# Fitting a minibinder to an HU family protein

A valine in a loop between two helices marks this site on the target, an HU family DNA-binding protein from Bacteroidaceae. The starting minibinder rests against that loop, both helices and the neighbouring strands. Nothing here has been measured: all structures and binding outcomes are computed.

Target sequence: MAFYKKAYNPKTSVYYPRAITIGSPVNTDQIAEALADRSTVTKTDVKAVLTEMADVMSQYMAQGKSVKLEGLGSFRLGLNTKGVANEEDFDFQTQLQHVKVNFTPETTYPASTGAATRSMVSNNIEWIEFDKTQPDDTGEAVTPPEGNEEENPYG

Starting binder: SDEERDELYERIARVAERLARRLPRRARRVVRRAARRYRRSRRAGSSLRRRALDALKVLIAYLMSVLAFNGGSFSRAVDEFVRALD

Here is the predicted structure of the unmutated complex.
């Protein structure tokens, strides 16, 4: 299951759901091992293996995890949502327009592009509000260094 | 056969690097690094399983890089790669 929290955008004065990631990123070694466990790579199976890669990545992201390519960045679920002015009107189901995949570049040098793709979104993701964040929980495990405003839930 | 699989893994590395020329420099670098790791394991005489894992990592590096910058259909990127292997 994937996770969201209630967020507030002070520039637009709206409340909106924002996807979050929990736990350690999944790396390419983990993906390669999962694929090798499913099949042996042969000439007749290359297309099947590549298709299964999409399923493996989408399943990890549907569990609230990011998928990392070292040297480039990471993929995670993102949400296109409608904002509401009053917190009392917050409702995940009516505010959600669609789920997408966001790419976050590694921040040690300027990234010229970040792309969202919907082709990697699992069907029937179960979304749960992450309301276990209490005093002392930072929630910053998914937040990049300061000065980056790439996380924008509006499409 | 083992020879057929070994030829396939080398071809995967070559095709991935060729197609990666159309990607931004950072992505090309990541794909090239994965391909070099595969070639090192091949030259070292590593097991077929190790070489298969390293070839898979070349595939993963390429396709994740395409997804990062093209924003297009994953299925189209897969089809293009499979066609280039032929």
């Amino acid at each position: 299951m994937a996770f969201y929290k209630k967020a507030y955008n002070p520039k637009t004065s709206v409340y909106y759901p924002r996807a979050i990631t929990i736990g350690s990123p999944v790396n390419t070694d983990q993906i390669a091992e999962a694929l090798a466990d499913r099949s042996t790579v042969t000439k007749t199976d290359v297309k099947a293996v590549l298709t299964e890669m999409a399923d493996v990545m989408s399943q990890y992201m549907a569990q609230g995890k990011s998928v990392k390519l070292e040297g480039l960045g990471s993929f995670r679920l993102g949400l296109n949502t409608k904002g509401v002015a009053n917190e009392e009107d917050f409702d995940f189901q009516t505010q959600l327009q669609h789920v997408k995949v966001n790419f976050t570049p590694e921040t040690t040098y300027p990234a010229s592009t970040g792309a969202a793709t919907r082709s990697m979104v699992s069907n029937n993701i179960e979304w749960i509000e992450f309301d276990k964040t209490q005093p002392d929980d930072t929630g910053e495990a998914v937040t990049p260094p300061e000065g980056n405003e790439e996380e924008n839930p509006y499409g | 056969s083992d020879e057929e699989r070994d030829e396939l893994y080398e071809r995967i590395a070559r095709v991935a690097e060729r197609l990666a020329r159309r990607l931004p420099r950072r992505a090309r670098r990541v794909v090239r690094r994965a391909a070099r790791r595969y070639r090192r394991s091949r030259r070292a005489g590593s097991s077929l399983r190790r070489r298969a894992l390293d070839a898979l990592k070349v595939l993963i590096a390429y396709l994740m890089s395409v997804l990062a910058f093209n924003g297009g259909s994953f299925s189209r990127a897969v089809d293009e790669f499979v066609r280039a292997l032929d």

Every substitution is in the binder. Each variant is built on and compared with the current lead, initially the starting design.

## 1. Arg5→Lys + Val78→Gln

Is Arg5→Lys + Val78→Gln predicted to strengthen or weaken binding?

Result: Neither, and the lead stands. In helix 1, lysine gives up arginine's contacts with target Thr40 and Thr42. In helix 4, glutamine keeps valine's contact with target Leu50 and hydrogen-bonds to Thr51. Binder Tyr9 loses its hydrogen bond to the target Val41 backbone. Gains and losses may cancel.

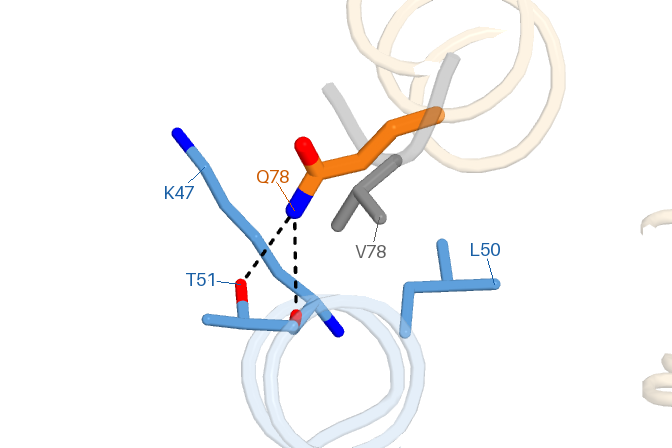
Val78→Gln beside target Lys47, Leu50 and Thr51, with the old side chain gray, the new one orange and target residues blue. The close-ups each come from a single predicted structure, whose polar contacts are dashed; the text follows the consensus of the predictions, so the two can differ.

## 2. Leu8→Phe + Phe74→Trp

How would you summarise the predicted effect of Leu8→Phe + Phe74→Trp?

Result: Enhanced binding in the model; both substitutions carry forward. Phe8, like leucine, lies against target Val41, Thr42, Lys43 and Val46. In helix 4, Trp74 retains target Met53 and Ala54, reaches Met120 and hydrogen-bonds to the Leu50 backbone, which phenylalanine's ring cannot do. Larger rings may fill both sites better, but neither substitution can be credited alone.

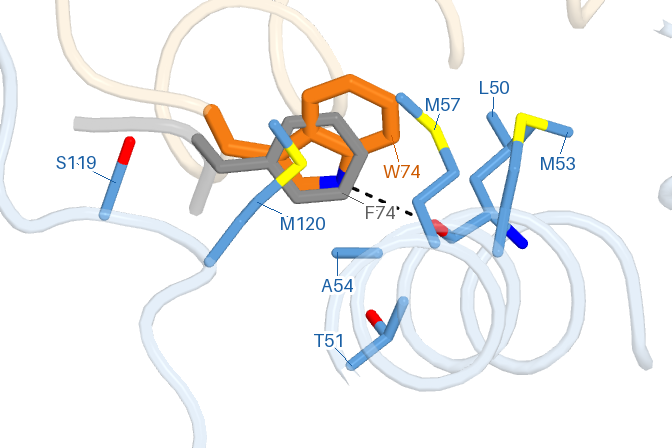
Phe74→Trp with target Leu50, Met53, Ala54 and Met120.

## 3. Val78→Tyr

What happens to predicted affinity with Val78→Tyr?

Result: It falls sharply, and the variant is dropped. Valine sits against target Leu50; with tyrosine, no reliable binding arrangement emerges. Since flexible glutamine was accommodated, the rigid ring is probably too bulky.

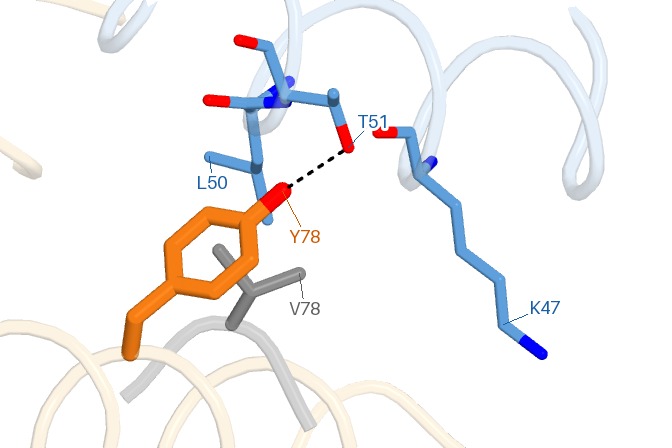
Val78→Tyr near target Lys47, Leu50 and Thr51.

## 4. Ala34→Ser

Can Ala34→Ser be expected to benefit binding?

Result: No, it is predicted to be highly detrimental and is discarded. Neither residue makes lasting target contact from this helix 2 position, so the interface offers no explanation. Serine, a poorer helix former, might unsettle the binder itself.

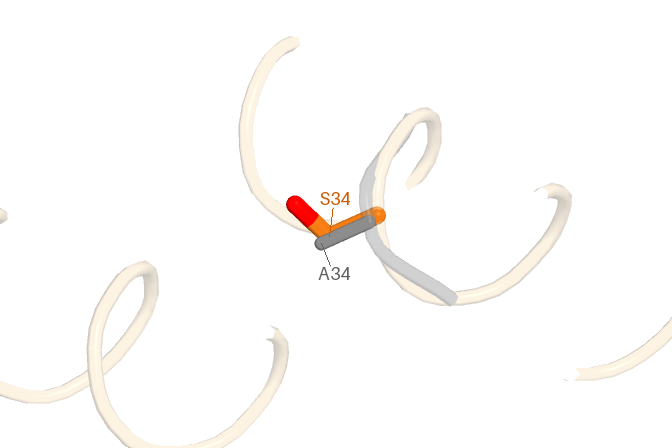
Ala34→Ser, with no target residue near enough to draw.

## 5. Arg26→Lys

Is Arg26→Lys predicted to strengthen or weaken binding?

Result: It is predicted to weaken it greatly, so arginine stays. This helix 2 residue trades contact with target Tyr109 for a hydrogen bond to Thr107. Binder Ala61 also loses target Leu69, and binder Met64 loses target Val67. Those distant losses suggest a shifted fit rather than a purely local penalty.

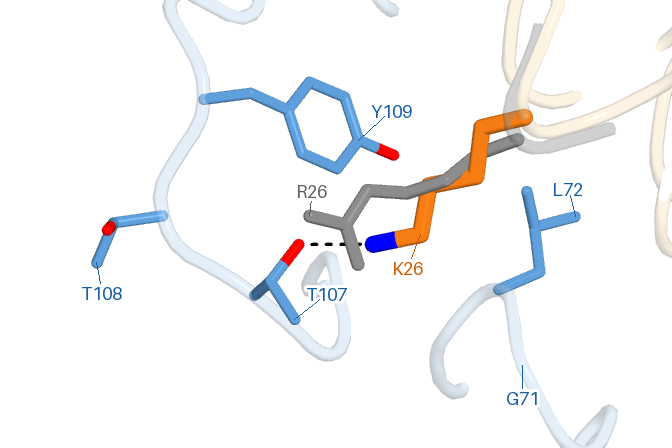
Arg26→Lys near target Leu72, Thr107 and Tyr109.

## 6. Leu63→Phe

What, in brief, is the modelled consequence of Leu63→Phe?

Result: Enhanced predicted binding, giving a new lead. In the current lead, this helix 3 leucine touches only target Leu50; phenylalanine also reaches Met53. Its broad ring plausibly covers the hydrophobic helix face better. Nearby contacts rearrange, and binder Trp74 loses its hydrogen bond.

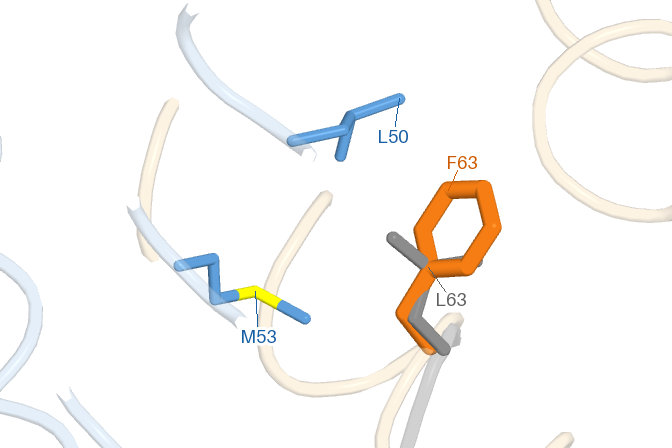
Leu63→Phe beside target Leu50 and Met53.

## 7. Met64→Val + Leu67→Thr

What happens to computed affinity with Met64→Val + Leu67→Thr?

Result: It drops steeply, and neither is kept. Both lie in helix 3. Valine retains target Met57, Leu69 and Phe75 but loses methionine's reach to Val67 and Lys68. Threonine keeps target Phe75 and Met120 and gains Ala116, but loses Met57 and Thr117. Short, β-branched side chains probably underfill this greasy patch and suit a helix poorly, though their separate effects are unknown.

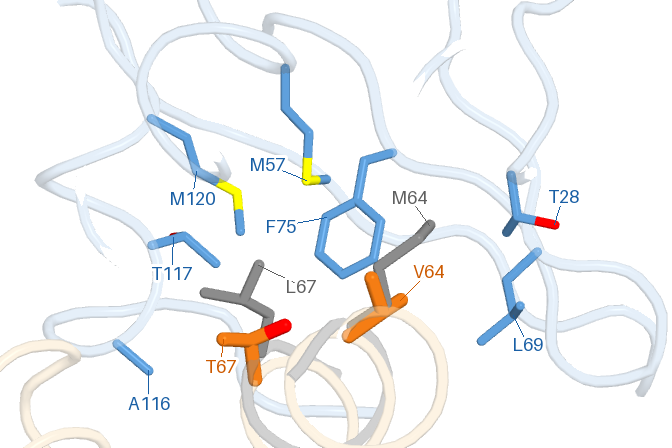
Met64→Val + Leu67→Thr among target Met57, Leu69, Phe75 and Met120.

## 8. Ala52→Lys

Can Ala52→Lys be regarded as beneficial in the model?

Result: Yes, predicted binding improves, and this becomes the current lead. Alanine, in helix 3, makes no stable target contact. Lysine lies along target Ala36, Thr40 and Val41 and hydrogen-bonds to the backbones of Ala36 and Ser39. Its amine likely suits the carbonyls exposed where the target helix ends. Binder Trp74 regains its hydrogen bond, while Phe63 loses target Met53.

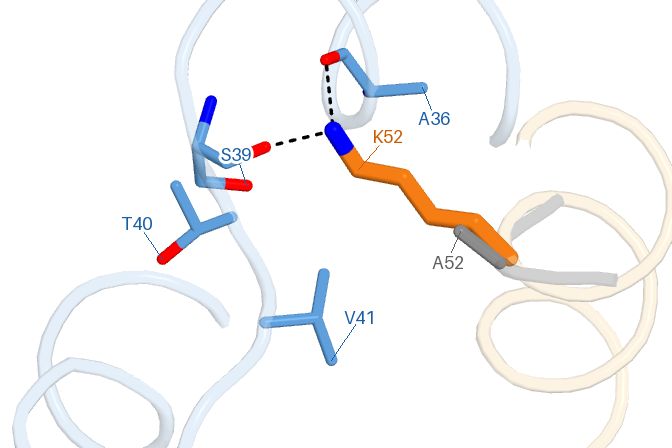
Ala52→Lys with target Ala36, Ser39, Thr40 and Val41.

## 9. Phe69→Tyr

Is Phe69→Tyr predicted to strengthen or weaken binding?

Result: Neither; predicted binding is about the same, and phenylalanine remains. Either ring rests on target Leu72 from helix 3, and the added hydroxyl finds no target partner. Binder Arg26 loses target Tyr109 at little apparent cost.

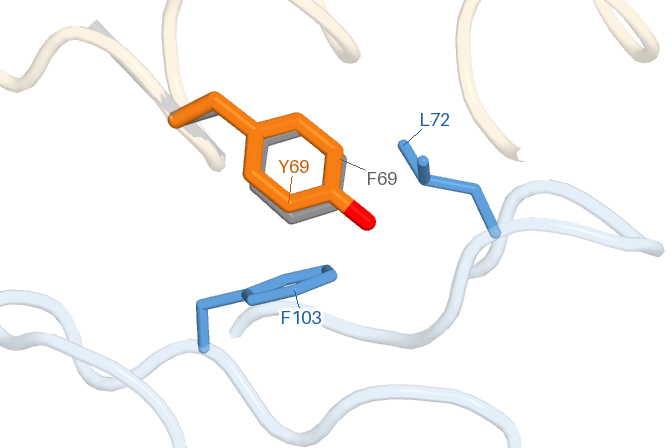
Phe69→Tyr near target Leu72 and Phe103.

## 10. Arg26→Lys

How would you summarise the predicted effect of Arg26→Lys on the current lead?

Result: Essentially unaltered binding in the model, so the lead holds. Lysine again leaves target Tyr109, now only grazing Gly71, Leu72 and Thr107. This time binder Ala61 and Met64 keep their contacts. The earlier penalty therefore seems to depend on the surrounding design.

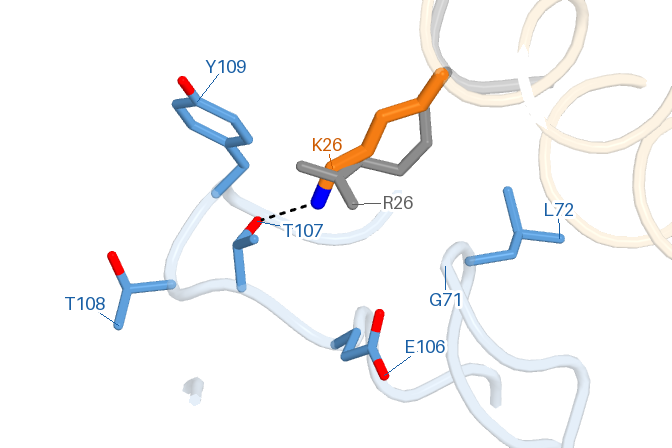
Arg26→Lys near target Gly71, Leu72, Thr107 and Tyr109.

## 11. Lys57→Pro

What happens to predicted affinity when Lys57→Pro is introduced?

Result: It falls sharply, and lysine is retained. Lysine forms a salt bridge with target Asp29 and touches Ala32; the proline variant has no dependable pose. Proline removes the charge and, lacking a backbone NH, probably kinks helix 3, the main binding helix.

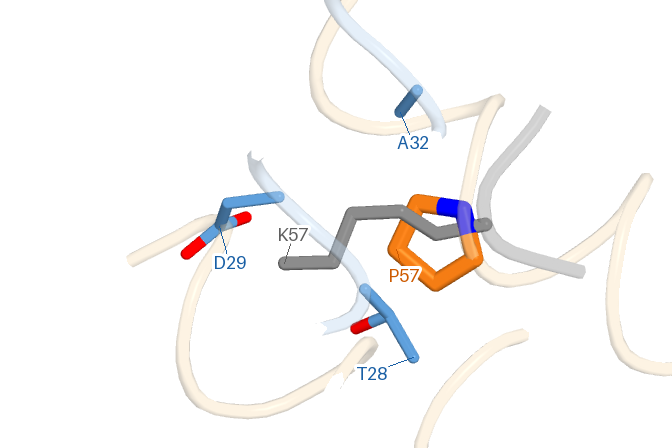
Lys57→Pro, overlaid on the current lead's pose, near target Thr28, Asp29 and Ala32.

## 12. Arg49→His

Can Arg49→His be expected to benefit binding?

Result: No, it is predicted to be inconsequential and is not adopted. Arginine, in helix 3, forms salt bridges with target Glu33 and Asp37, whereas histidine merely brushes Glu33 and Ala36. Binder Tyr9 gains a hydrogen bond to the target Thr40 backbone. That may compensate, or the salt bridges may contribute little.

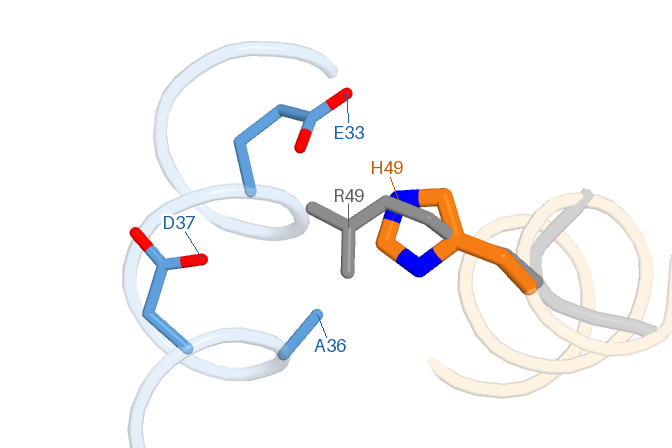
Arg49→His near target Glu33, Ala36 and Asp37.

## 13. Ile12→Lys + Leu53→Tyr

Is Ile12→Lys + Leu53→Tyr predicted to strengthen or weaken binding?

Result: It is predicted to weaken it severely, and both are discarded. Ile12, in helix 1, skims target Val41, while Leu53, in helix 3, fits against target Ala32, Glu33 and Ala36. The variant yields no trustworthy complex. Lysine could disturb the binder's core, or tyrosine could crowd the target helix.

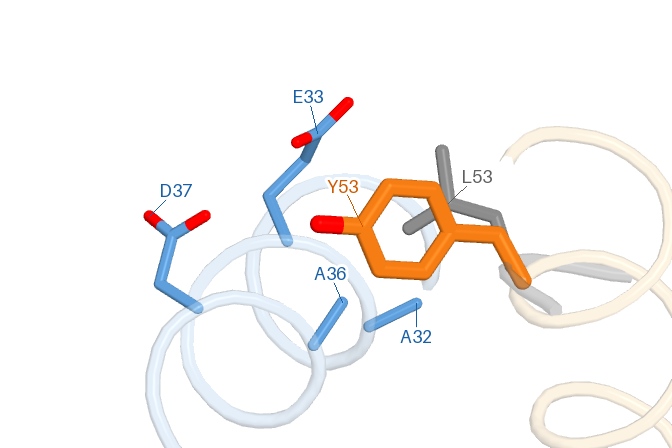
Leu53→Tyr, overlaid on the current lead's pose, near target Ala32, Glu33, Ala36 and Asp37.

## 14. Phe8→Lys

What, in brief, is the modelled consequence of Phe8→Lys?

Result: Reduced predicted binding, so phenylalanine stays. The ring covers target Val41, Thr42, Lys43 and Val46; lysine abandons these for Thr44. Binder Tyr9 also loses target Val41. The patch appears to prefer a hydrophobic cover, which leucine also supplied.

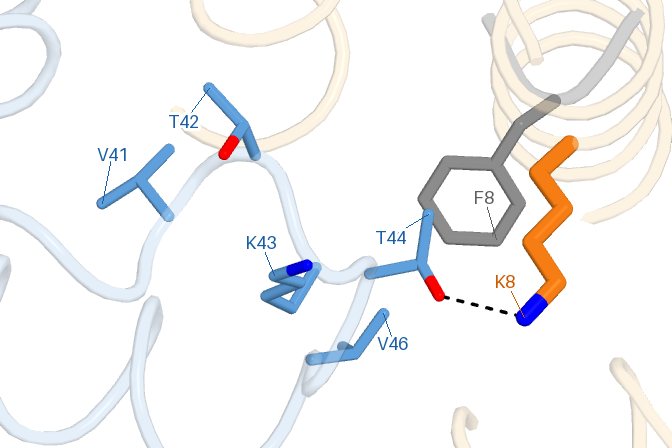
Phe8→Lys beside target Val41, Lys43, Thr44 and Val46.

## 15. Arg49→Lys + Phe63→Leu

What happens to computed affinity with Arg49→Lys + Phe63→Leu?

Result: It falls, and the lead is unchanged. Lys49 loses both salt bridges and only grazes target Glu33. Leu63 touches target Leu50, as phenylalanine does. Because histidine was tolerated at 49 and phenylalanine helped at 63, the reversion is the likelier cause, although this pair cannot prove it.

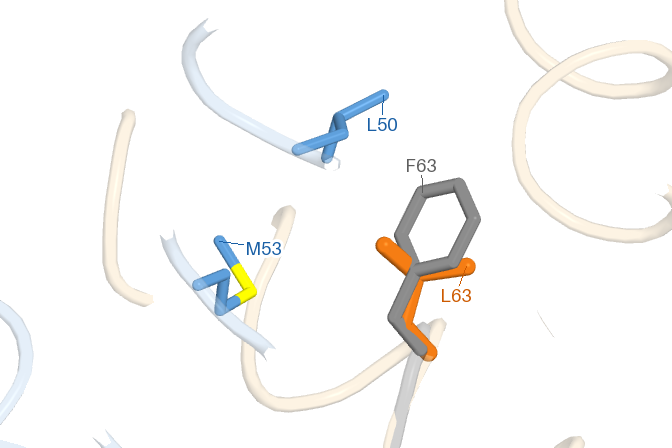
Phe63→Leu beside target Leu50 and Met53.

## The final design

The best design is variant 8, carrying Leu8→Phe + Ala52→Lys + Leu63→Phe + Phe74→Trp. It is predicted to bind far better than the start, with a confidently modelled interface.

Final binder: SDEERDEFYERIARVAERLARRLPRRARRVVRRAARRYRRSRRAGSSLRRRKLDALKVLIAYFMSVLAFNGGSWSRAVDEFVRALD

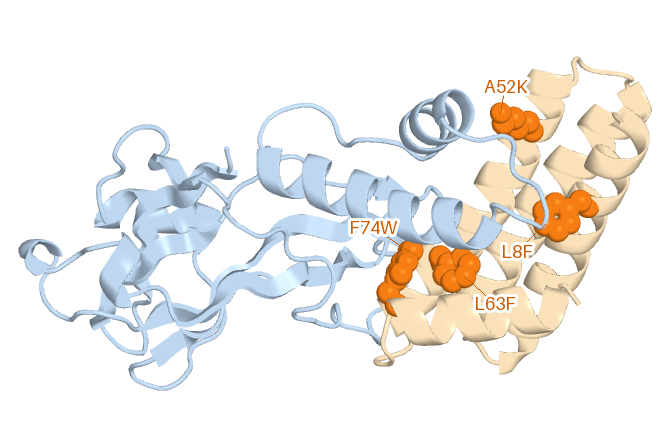
The final complex, with the target pale blue, the binder pale orange and substituted side chains as orange spheres.

## What this target wants

The predictions favor a continuous hydrophobic face on helix 3. Binder Leu53, Leu56 and Ile60 lie along the target helix around Ala32, while long, nonpolar Met64 and Leu67 cover the patch around target Phe75. Aromatic rings are favored at binder 63, against target Leu50, and jointly at 8 and 74, against target Val41 and Met53 respectively.

At the edge, the predictions favor binder Lys52 reaching the target backbone, and Lys57 remains paired with target Asp29. Binder positions 49 and 69 tolerate some change, while 26 does so only in some settings.

They disfavor lysine at binder 8, tyrosine at 78, serine at 34 and proline within the main binding helix. Shortening 64 and 67 together, or combining Lys12 with Tyr53, is also predicted to be costly.